Antibody Fv variants against an actinomycete acyl carrier protein

The starting design was an antibody Fv modelled against a mostly helical face of an acyl carrier protein from Actinomycetes. Structures and binding effects alike were computed, and none was measured.

Target: MSTDVATAAETVRRIWTEVLGDAPGNGAGATFFESGGESITATRLVIRIEEELGAEIEVGDIFEEDPTLESLVRLVGARSGGSEVTP

Starting design: VH: EVQLQQSGTVLARPGASVKMSCEASGYTFTVYRMHWVKQRPGQGLEWIGAIRPKYGRPSYIQKFKGKAKLTAVTSTTSVYMELSSLTNEDSAVYYCTLDDLLADFYYWGQGTLVTVSA VL: EIVLTQSPVTLSVTPGDSVSLSCRASRDISNFVHWFQQTSHESPRLLIKYGNILDSGIPSRFSGSGSGTDFTLSINSVETEDFGMYFCQQGLYRPRTFGGGTKLEIK

Here is the predicted structure of the unmutated complex.
């Protein structure tokens, strides 16, 4: 019995921290760009999320939304339940 | 080191089907997305679709839905592409290609030439 | 779908010349452009990623610049092994798309 049913939220939080490091001040309120994110880190974030969770987040989503960790968690949750591929 | 070995040249008649392979080694096969790219002389490079073996879920650009079929076989670390209802427009070199952590299409197979002629 | 337009279609030069190849995107792709070289009938090879980062093992005579919609690949003092096709590719949105290519040929 796997205990890796840990929420997608915990997995996303871990990946965010590993890719971006802790943001100065309040990480919960900082956006991707405020946390020092850029093209390479966005690409790593998206690849790691797809690898570990199968959720297909586009790099463009990160660049357009400039998400906080919390909003990224919600986006990943929305994409994990449906294996949607662009029609 | 990552290696992608593709199957050999195909000579086919219009209306036939062809199945080509891409055998992967040197990385964790199930995790990364394997892409397929078409190259006709003078037409440049065109993305066909991709499959991620762990999830078994292929994706295709609209143009190739119904034309191409991608499958993965974990036990032989291979991805297959089948092209159906061949026409002269399908004559091309087809590459399998794989991302790395920083860029799409980093590792390339040597290509499979498909020639469709009457 | 993001269209990448490369120009010129063909560029004829003598070894030792310096050249610039253009890639223009139909909309803003930040710095998510990658450049590939394809010589002879070989597979494409990555040269430059994210607009200006040289891949490992690529000679320093290659460089990239640009951001947004307008990108340039420069080759300082073309060598005989540089003749072939050059493609740009955008990596920001799906589907990933390629430019039509620029053929660099000997004059």
């Amino acid at each position: 019995m796997s205990t890796d049913v840990a929420t997608a939220a915990e997995t996303v939080r871990r990946i965010w921290t590993e890719v971006l490091g802790d943001a100065p001040g309040n990480g919960a309120g900082a956006t991707f760009f405020e946390s020092g994110g850029e093209s390479i880190t966005a690409t790593r974030l998206v690849i790691r999320i797809e690898e570990e969770l199968g959720a297909e987040i586009e790099v463009g989503d990160i660049f357009e939304e400039d998400p906080t960790l919390e909003s990224l968690v919600r986006l990943v949750g929305a994409r994990s339940g449906g294996s949607e591929v662009t029609p | 080191e990552v290696q992608l070995q593709q199957s050999g040249t195909v000579l086919a008649r219009p209306g036939a089907s062809v199945k080509m392979s891409c055998e992967a080694s040197g990385y964790t096969f199930t995790v990364y997305r394997m892409h397929w790219v078409k190259q006709r002389p003078g037409q440049g490079l065109e993305w066909i679709g991709a499959i991620r073996p762990k999830y078994g879920r292929p994706s295709y650009i609209q143009k190739f839905k119904g034309k191409a079929k991608l499958t993965a076989v974990t036990s032989t670390t291979s991805v297959y592409m089948e092209l159906s209802s061949l026409t002269n427009e399908d004559s091309a070199v087809y590459y399998c290609t794989l991302d790395d952590l920083l860029a799409d299409f980093y590792y390339w197979g040597q290509g499979t030439l498909v020639t469709v002629s009457a | 779908e993001i269209v990448l337009t490369q120009s010129p279609v063909t560029l004829s030069v003598t070894p030792g010349d310096s050249v610039s190849l253009s890639c223009r995107a139909s909309r803003d792709i930040s710095n998510f452009v990658h450049w590939f070289q394809q010589t002879s009938h070989e597979s494409p090879r990555l040269l430059i990623k994210y607009g200006n980062i040289l891949d490992s093992g690529i000679p320093s005579r290659f460089s990239g610049s640009g951001s947004g919609t307008d990108f340039t690949l420069s080759i300082n003092s073309v060598e005989t092994e540089d003749f072939g096709m050059y493609f740009c590719q955008q990596g920001l949105y799906r589907p990933r798309t390629f430019g039509g290519g620029t053929k660099l040929e000997i004059k």

Numbering is sequential along each chain. Binder residues carry HC (heavy chain) or LC (light chain), and residues without a prefix belong to the target.

HC Arg33, HC Arg52 and LC Arg94 converged on Glu50, with HC Arg33 and LC Arg94 also reaching Glu56 in a target loop. HC Tyr55 lay against Gly54, and HC Leu102 against Arg44. LC Phe32 and LC Leu92 covered hydrophobic Val59 and Phe63, while LC Tyr50 rested on Ser39 and Ile40. This design was the first lead, and each variant was built on and compared with the current lead.

The first variant combined HC Y32D/R57F with LC F32L. HC Tyr32 and HC Arg57 had only grazed Glu51 and Ser83, while LC Phe32, in CDR-L1, had covered Ser39, Val59 and Phe63. The set neither helped nor hurt predicted binding, and the lead stood. LC Leu32 reached the same residues, suggesting that this patch did not need an aromatic ring there.

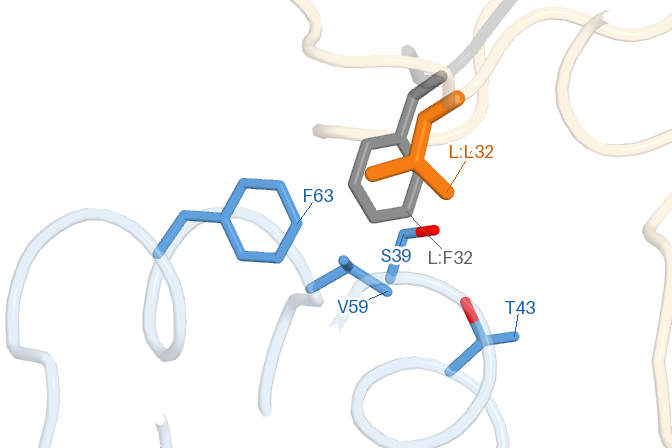
LC F32L beside Ser39, Val59 and Phe63, with the old side chain in gray, the new in orange and target residues in blue. Only one of the repeated predictions is pictured each time, with dashes for its possible hydrogen bonds; the text follows the consensus of the predictions, so the two can differ.

HC V31Y with LC Y50N/R94N replaced the valine against Glu51, the tyrosine hydrogen-bonded to Thr43, and the CDR-L3 arginine paired with Glu50 and Glu56. In the model, this variant far underperformed the current lead. It could not be placed reliably on the target. Losing a positive charge among the glutamates may have been costly, though the other edits could also be responsible.

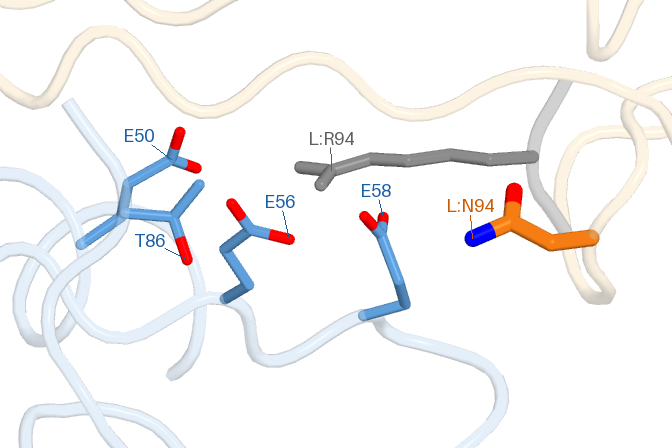
LC R94N with Glu50, Glu56 and Glu58.

HC Y55K/R57Y/L101I came with LC Y93I. HC Tyr55 had bonded to the Gly54 backbone and LC Tyr93 to Glu64, while HC Arg57 and HC Leu101 were marginal contacts. With these edits, binding was expected to persist about unchanged, so the lead stayed. Both hydrogen bonds disappeared, but HC Ile101 settled against Ile47, and LC Arg94 and LC Arg96 formed salt bridges with Glu58. The gains may have offset the losses.

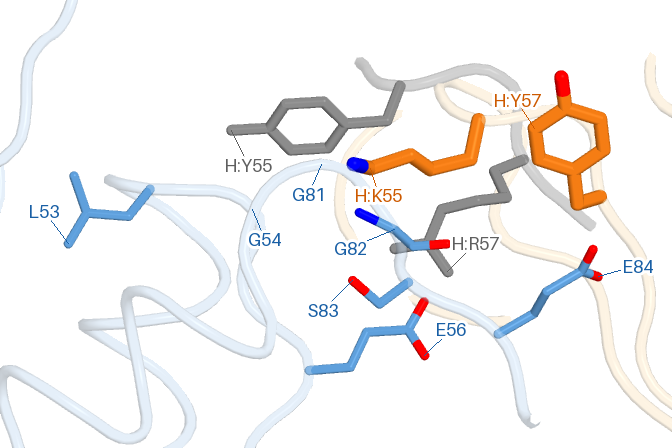
HC Y55K/R57Y near Leu53, Gly54 and Ser83.

HC V31Y/S59Y with LC L92T altered the valine at Glu51, a serine with no lasting contact, and the CDR-L3 leucine lying across Val59, Gly60 and Phe63. This left the Fv a much weaker predicted binder, with no trustworthy bound structure. Threonine would cover less of the hydrophobic patch, but HC V31Y had now appeared in both severe losses, so the cause was ambiguous.

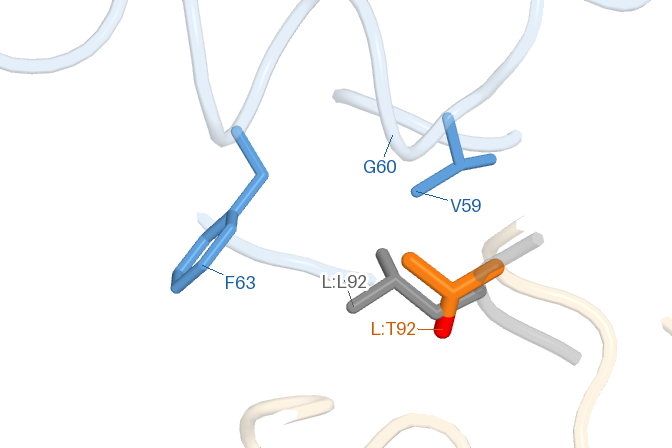
LC L92T beside Val59, Gly60 and Phe63.

HC R52E/Y55P with LC F32I/Y50R changed the CDR-H2 partners of Glu50 and Gly54, along with the aromatics flanking Ser39. Put simply, the Fv was predicted to stick far less tightly. Its placement was too uncertain to read contacts from. A glutamate facing Glu50 would turn attraction into repulsion, and proline could distort the loop, but neither was tested alone.

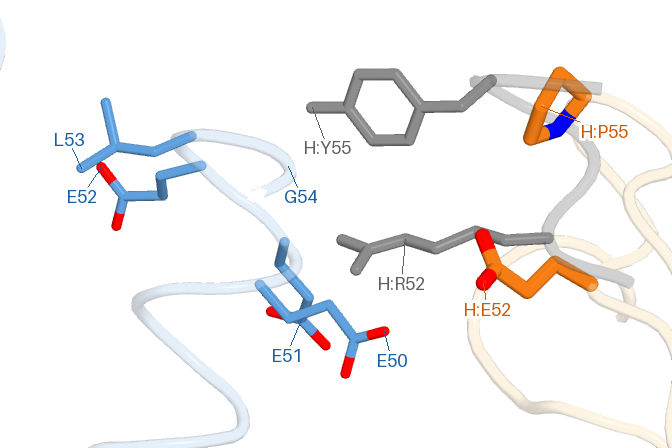
HC R52E/Y55P near Glu50, Glu51 and Gly54.

LC L92R was examined on its own. The leucine had covered Val59, Gly60 and Phe63, and its backbone had hydrogen-bonded to that of Gly60. Predicted binding was greatly diminished, and no dependable binding mode emerged. The likely reason was a charged group forced into a nonpolar contact, which even an acidic target would not reward.

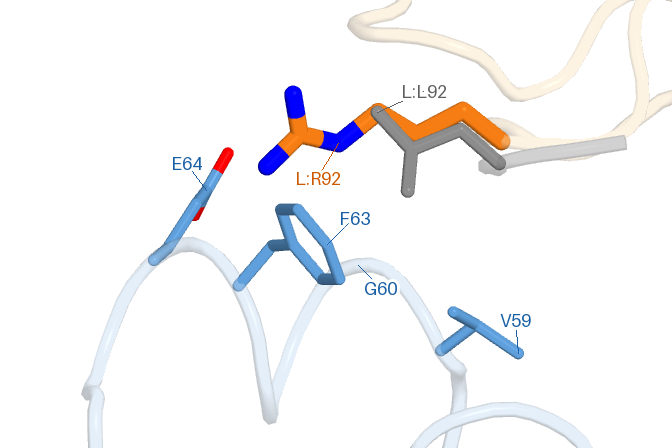
LC L92R laid onto the earlier design's pose, beside Val59, Gly60, Phe63 and Glu64.

HC Y55W, also a single edit, enlarged the CDR-H2 ring that lay against Gly54 and bonded to its backbone. It helped predicted binding and became the current lead. The tryptophan covered Leu53 as well as Gly54 and hydrogen-bonded to the backbone at Glu50 and Glu51. HC Lys54 also reached the Glu51 backbone, although HC Arg33 lost Glu56. A broad ring with an NH donor probably suited the end of this helix, where backbone carbonyls tend to be exposed.

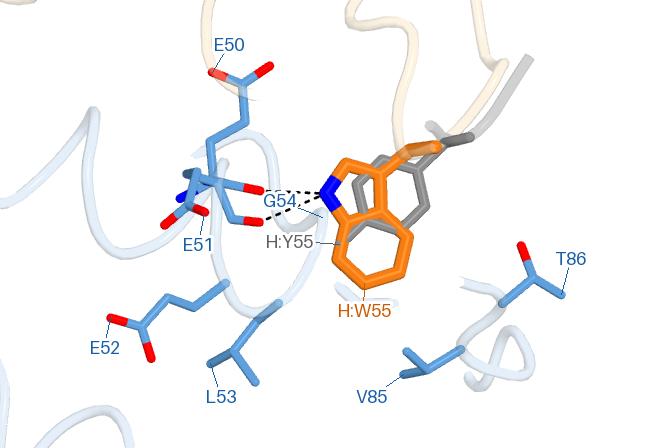
HC Y55W with Glu50, Glu51, Leu53 and Gly54.

HC R33H/R52N with LC F32I replaced both HC arginines paired with Glu50, plus the ring over Val59 and Phe63. This variant's computed binding paralleled the current lead's, and it was not adopted. HC His33 hydrogen-bonded to Glu50, HC Asn52 only brushed it, and LC Ile32 kept the old contacts. Glu50 apparently did not need every salt bridge, at least with LC Arg94 still present.

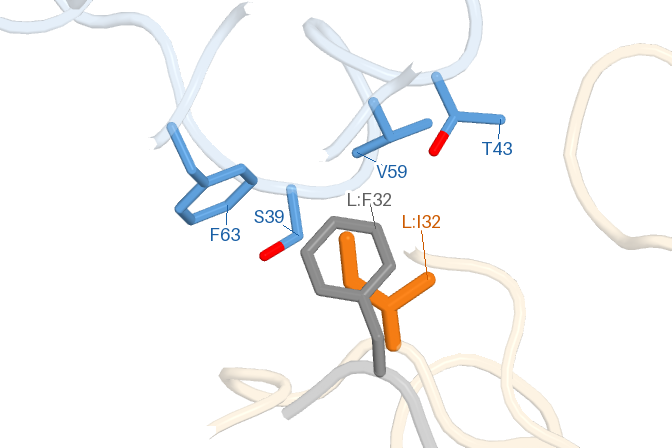
LC F32I beside Ser39, Val59 and Phe63.

HC V31I accompanied LC R27S/S30A/N31G. HC Val31 had skimmed Glu51, and in CDR-L1, LC Arg27 had paired with Glu64, LC Ser30 had rested on Phe63 and LC Asn31 had bonded to Ser39. With these edits, binding was expected to weaken sharply. The model found no convincing placement. Stripping polar groups from one loop, and loosening it with glycine, may have removed too much support at once.

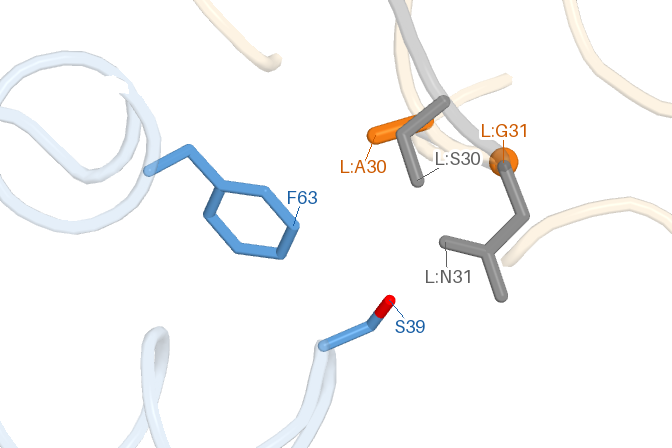
LC S30A/N31G near Ser39 and Phe63.

LC R96Y alone replaced a CDR-L3 arginine that had no consistent target contact. It left the Fv a weaker predicted binder. The tyrosine only grazed Glu58, and HC Trp55 lost its bond to Glu51, while LC Tyr93 gained bonds to the Gly60 and Asp61 backbones. These mixed changes did not clearly explain the loss.

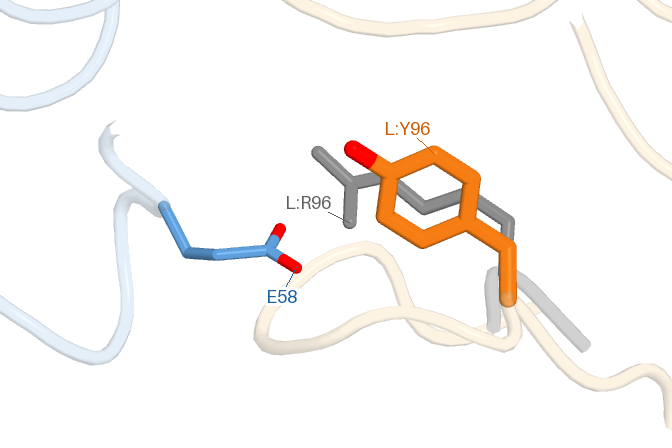
LC R96Y beside Glu58.

HC R52I/S59G with LC F32Y/Y50M changed an arginine paired with Glu50, a serine near Glu56, the ring over Phe63 and the tyrosine bonded to Thr43. Put simply, the modelled Fv stuck less tightly. It shifted on the target and picked up contacts along the C-terminal tail, including Val85 and Pro87. LC Tyr32 added a bond to the Ser39 backbone, but LC Met50 hardly reached the target and HC Ile52 could offer Glu50 no polar partner. The tail contacts seemingly did not compensate.

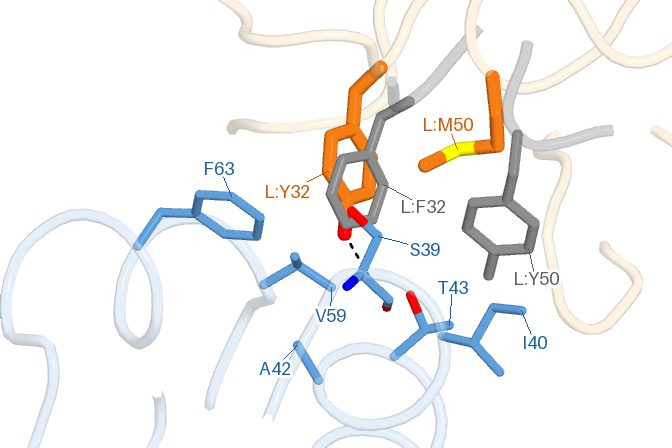
LC F32Y/Y50M with Ser39, Ile40, Thr43 and Phe63.

HC V31K/R52N/L101D was examined with LC Y93N. The old HC residues had, respectively, skimmed Glu51, paired with Glu50 and leaned on Ile47, while LC Tyr93 had bonded to Glu64. Predicted binding was enhanced, and the whole set entered the current lead. HC Lys31 lay against Glu51 and HC Asn52 hydrogen-bonded to Glu50, whereas HC Asp101 and LC Asn93 made only light contact. Lysine may have suited its acidic surroundings, but the contacts did not single out a cause.

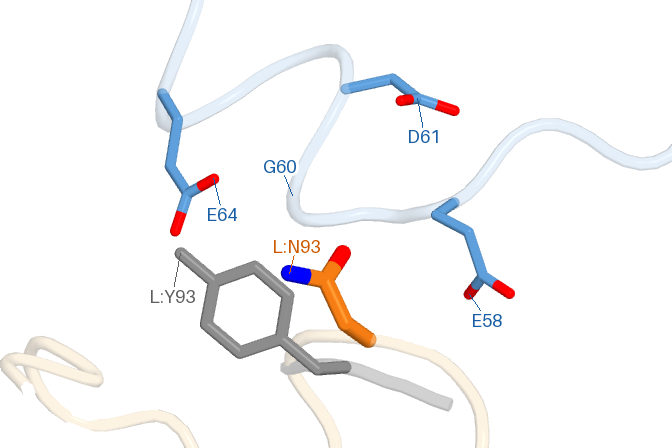
LC Y93N near Glu58, Gly60, Asp61 and Glu64.

HC A103L came with LC F32V/R96Y. The CDR-H3 alanine had made no regular contact, LC Phe32 had covered Ser39, Val59 and Phe63, and LC Arg96 had by now paired with Glu58. The set helped predicted binding and was carried forward. HC Leu103 edged toward Thr43 and Ile47, LC Val32 kept Phe63, LC Tyr96 hydrogen-bonded to Glu58, and LC Leu92 added a backbone bond to Val59. The smaller valine may have let CDR-L3 sit closer. Since LC R96Y alone had been unfavorable, either its effect depended on context or the other edits outweighed it.

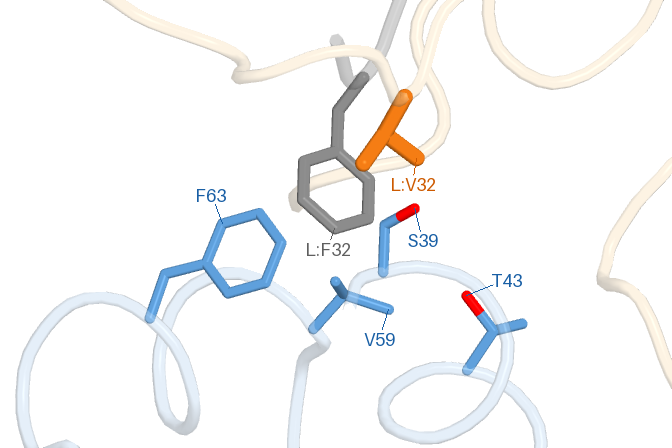
LC F32V beside Ser39, Val59 and Phe63.

HC K31Y/K54A/L102Q with LC N93R replaced both lysines at Glu51, the leucine against Arg44 and an asparagine now bonded to the Gly60 backbone. This variant underperformed the current lead in the model. LC Arg93 formed salt bridges with Glu58, Asp61 and Glu64, but LC Arg94 lost its bridge to Glu58, LC Tyr96 its bond there, and LC Leu92 its bond to Val59. HC Ala54 and HC Gln102 also gave up the old contacts. The new arginine may have displaced existing partners more than it added to them.

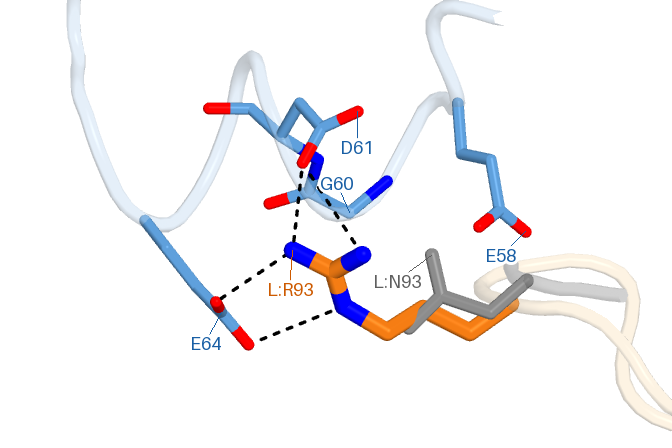
LC N93R with Glu58, Gly60, Asp61 and Glu64.

HC R33Y/D100M with LC Y50T changed the arginine paired with Glu50, an aspartate grazing Ile47, and the CDR-L2 tyrosine spanning Ser39, Ile40 and Thr43. With these edits, binding was expected to weaken greatly. HC Tyr33 touched Glu50 without a polar bond, LC Thr50 kept only Ile40, and CDR-H2 lost hydrogen bonds to Glu50 and Glu51. Weakening both sides of the interface probably outweighed a new salt bridge from HC Asp101 to Arg44.

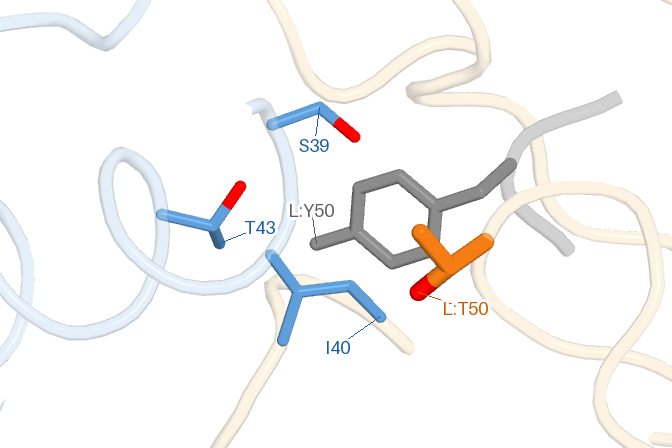
LC Y50T with Ser39, Ile40 and Thr43.

HC S59H/L103R came with LC V32E/L92P. HC Ser59 had been clear of the target, HC Leu103 near Thr43 and Ile47, and LC Val32 against Phe63, while LC Leu92 had made backbone bonds to Val59 and Gly60. The set left the Fv a far weaker predicted binder that could not be positioned with confidence. Proline lacks a backbone NH, and the new charges would face largely nonpolar surface, so several causes were plausible.

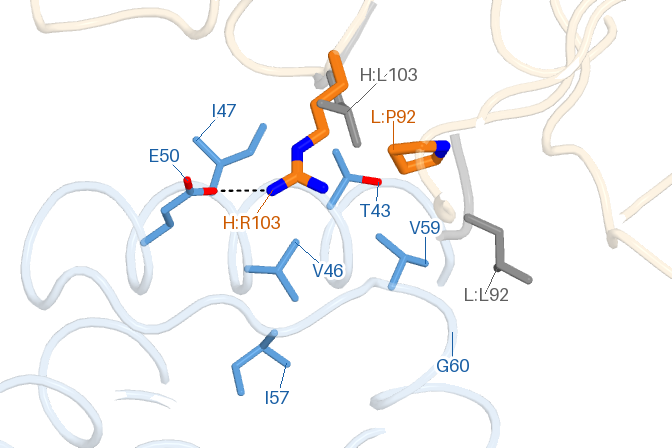
LC L92P and HC L103R near Thr43, Ile47, Val59 and Gly60.

LC G91T/L92F/Y96N reworked CDR-L3, where the glycine had brushed Val59, the leucine had covered Val59, Gly60 and Phe63, and the tyrosine had bonded to Glu58. Put simply, the Fv was predicted to stick more tightly, and it became the current lead. LC Phe92 kept both backbone bonds and lay against Gly60 and Phe63, while HC Leu103 closed onto Thr43 and Ile47. LC Val32 lost Phe63, and LC Asn96 made no lasting contact. Unlike threonine, arginine or proline, phenylalanine offered both a large nonpolar surface and a backbone NH, though its contribution was not isolated.

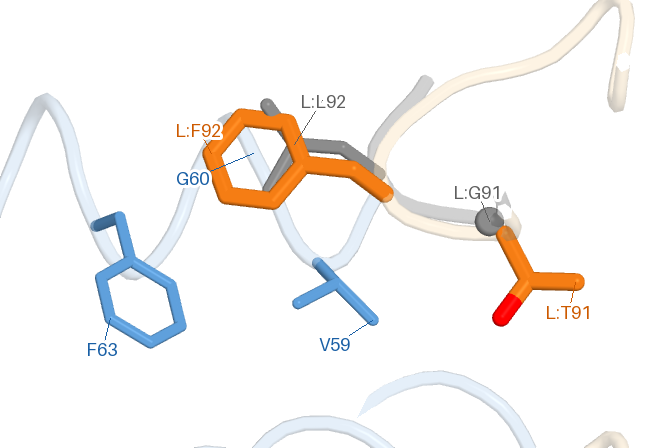
LC G91T/L92F beside Val59, Gly60 and Phe63.

HC R33K with LC S30Y/Y50K was examined against that lead, replacing the arginine at Glu50, the serine at Phe63 and the tyrosine over Ser39, Ile40 and Thr43. Predicted binding was diminished. Each new residue kept most of the old contacts, but HC Leu103 slipped off Thr43 and Ile47, and LC Phe92 lost its backbone bond to Val59. The cost may therefore have come from a small change in seating.

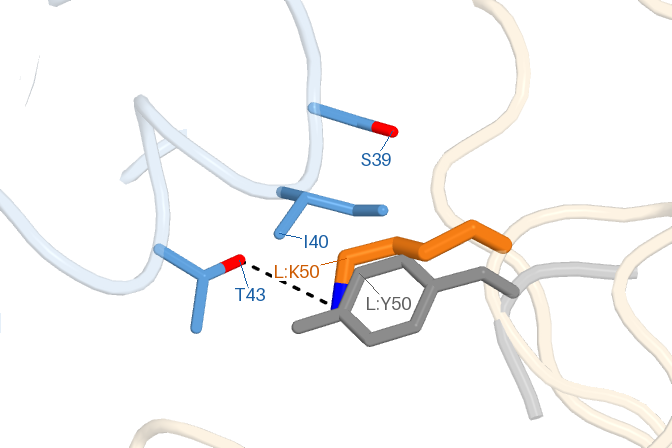
LC Y50K with Ser39, Ile40 and Thr43.

The best design carried HC V31K/R52N/Y55W/L101D/A103L and LC F32V/G91T/L92F/Y93N/R96N. Its predicted binding was far better than the starting design's, and its interface was modelled with confidence.

Final design: VH: EVQLQQSGTVLARPGASVKMSCEASGYTFTKYRMHWVKQRPGQGLEWIGAINPKWGRPSYIQKFKGKAKLTAVTSTTSVYMELSSLTNEDSAVYYCTLDDDLLDFYYWGQGTLVTVSA VL: EIVLTQSPVTLSVTPGDSVSLSCRASRDISNVVHWFQQTSHESPRLLIKYGNILDSGIPSRFSGSGSGTDFTLSINSVETEDFGMYFCQQTFNRPNTFGGGTKLEIK

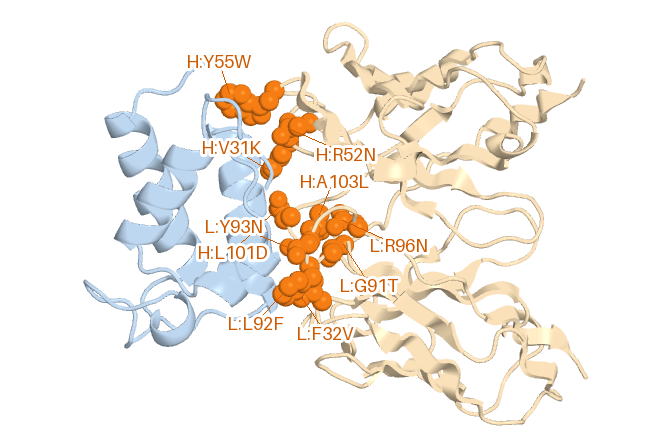
The whole final complex, with the target in pale blue, the binder in pale orange and side chains that differ from the start as orange spheres.

The clearest preferences in the predictions came from single edits: tryptophan at HC 55, covering Leu53 and Gly54 and bonding to the nearby backbone, and no arginine at LC 92. The latter position favored leucine or phenylalanine against Gly60 and Phe63, with its backbone free to bond to the target's.

The other preferences rested on combined edits. Around Glu50, Glu51 and Glu58, the predictions favored positive charges and hydrogen-bond donors: arginine at HC 33 and LC 94, lysine at HC 31 and HC 54, and asparagine or arginine at HC 52. Along Thr43, Arg44 and Ile47 they favored leucines at HC 102 and HC 103. Beside Ser39 they favored asparagine at LC 31 and tyrosine at LC 50, every replacement of which came in a losing variant, while LC 32 accepted smaller hydrophobic side chains. They argued against charge on the Val59 and Phe63 patch, an acid facing Glu50, proline at HC 55 or LC 92, and adding salt bridges at the expense of close packing and backbone hydrogen bonds.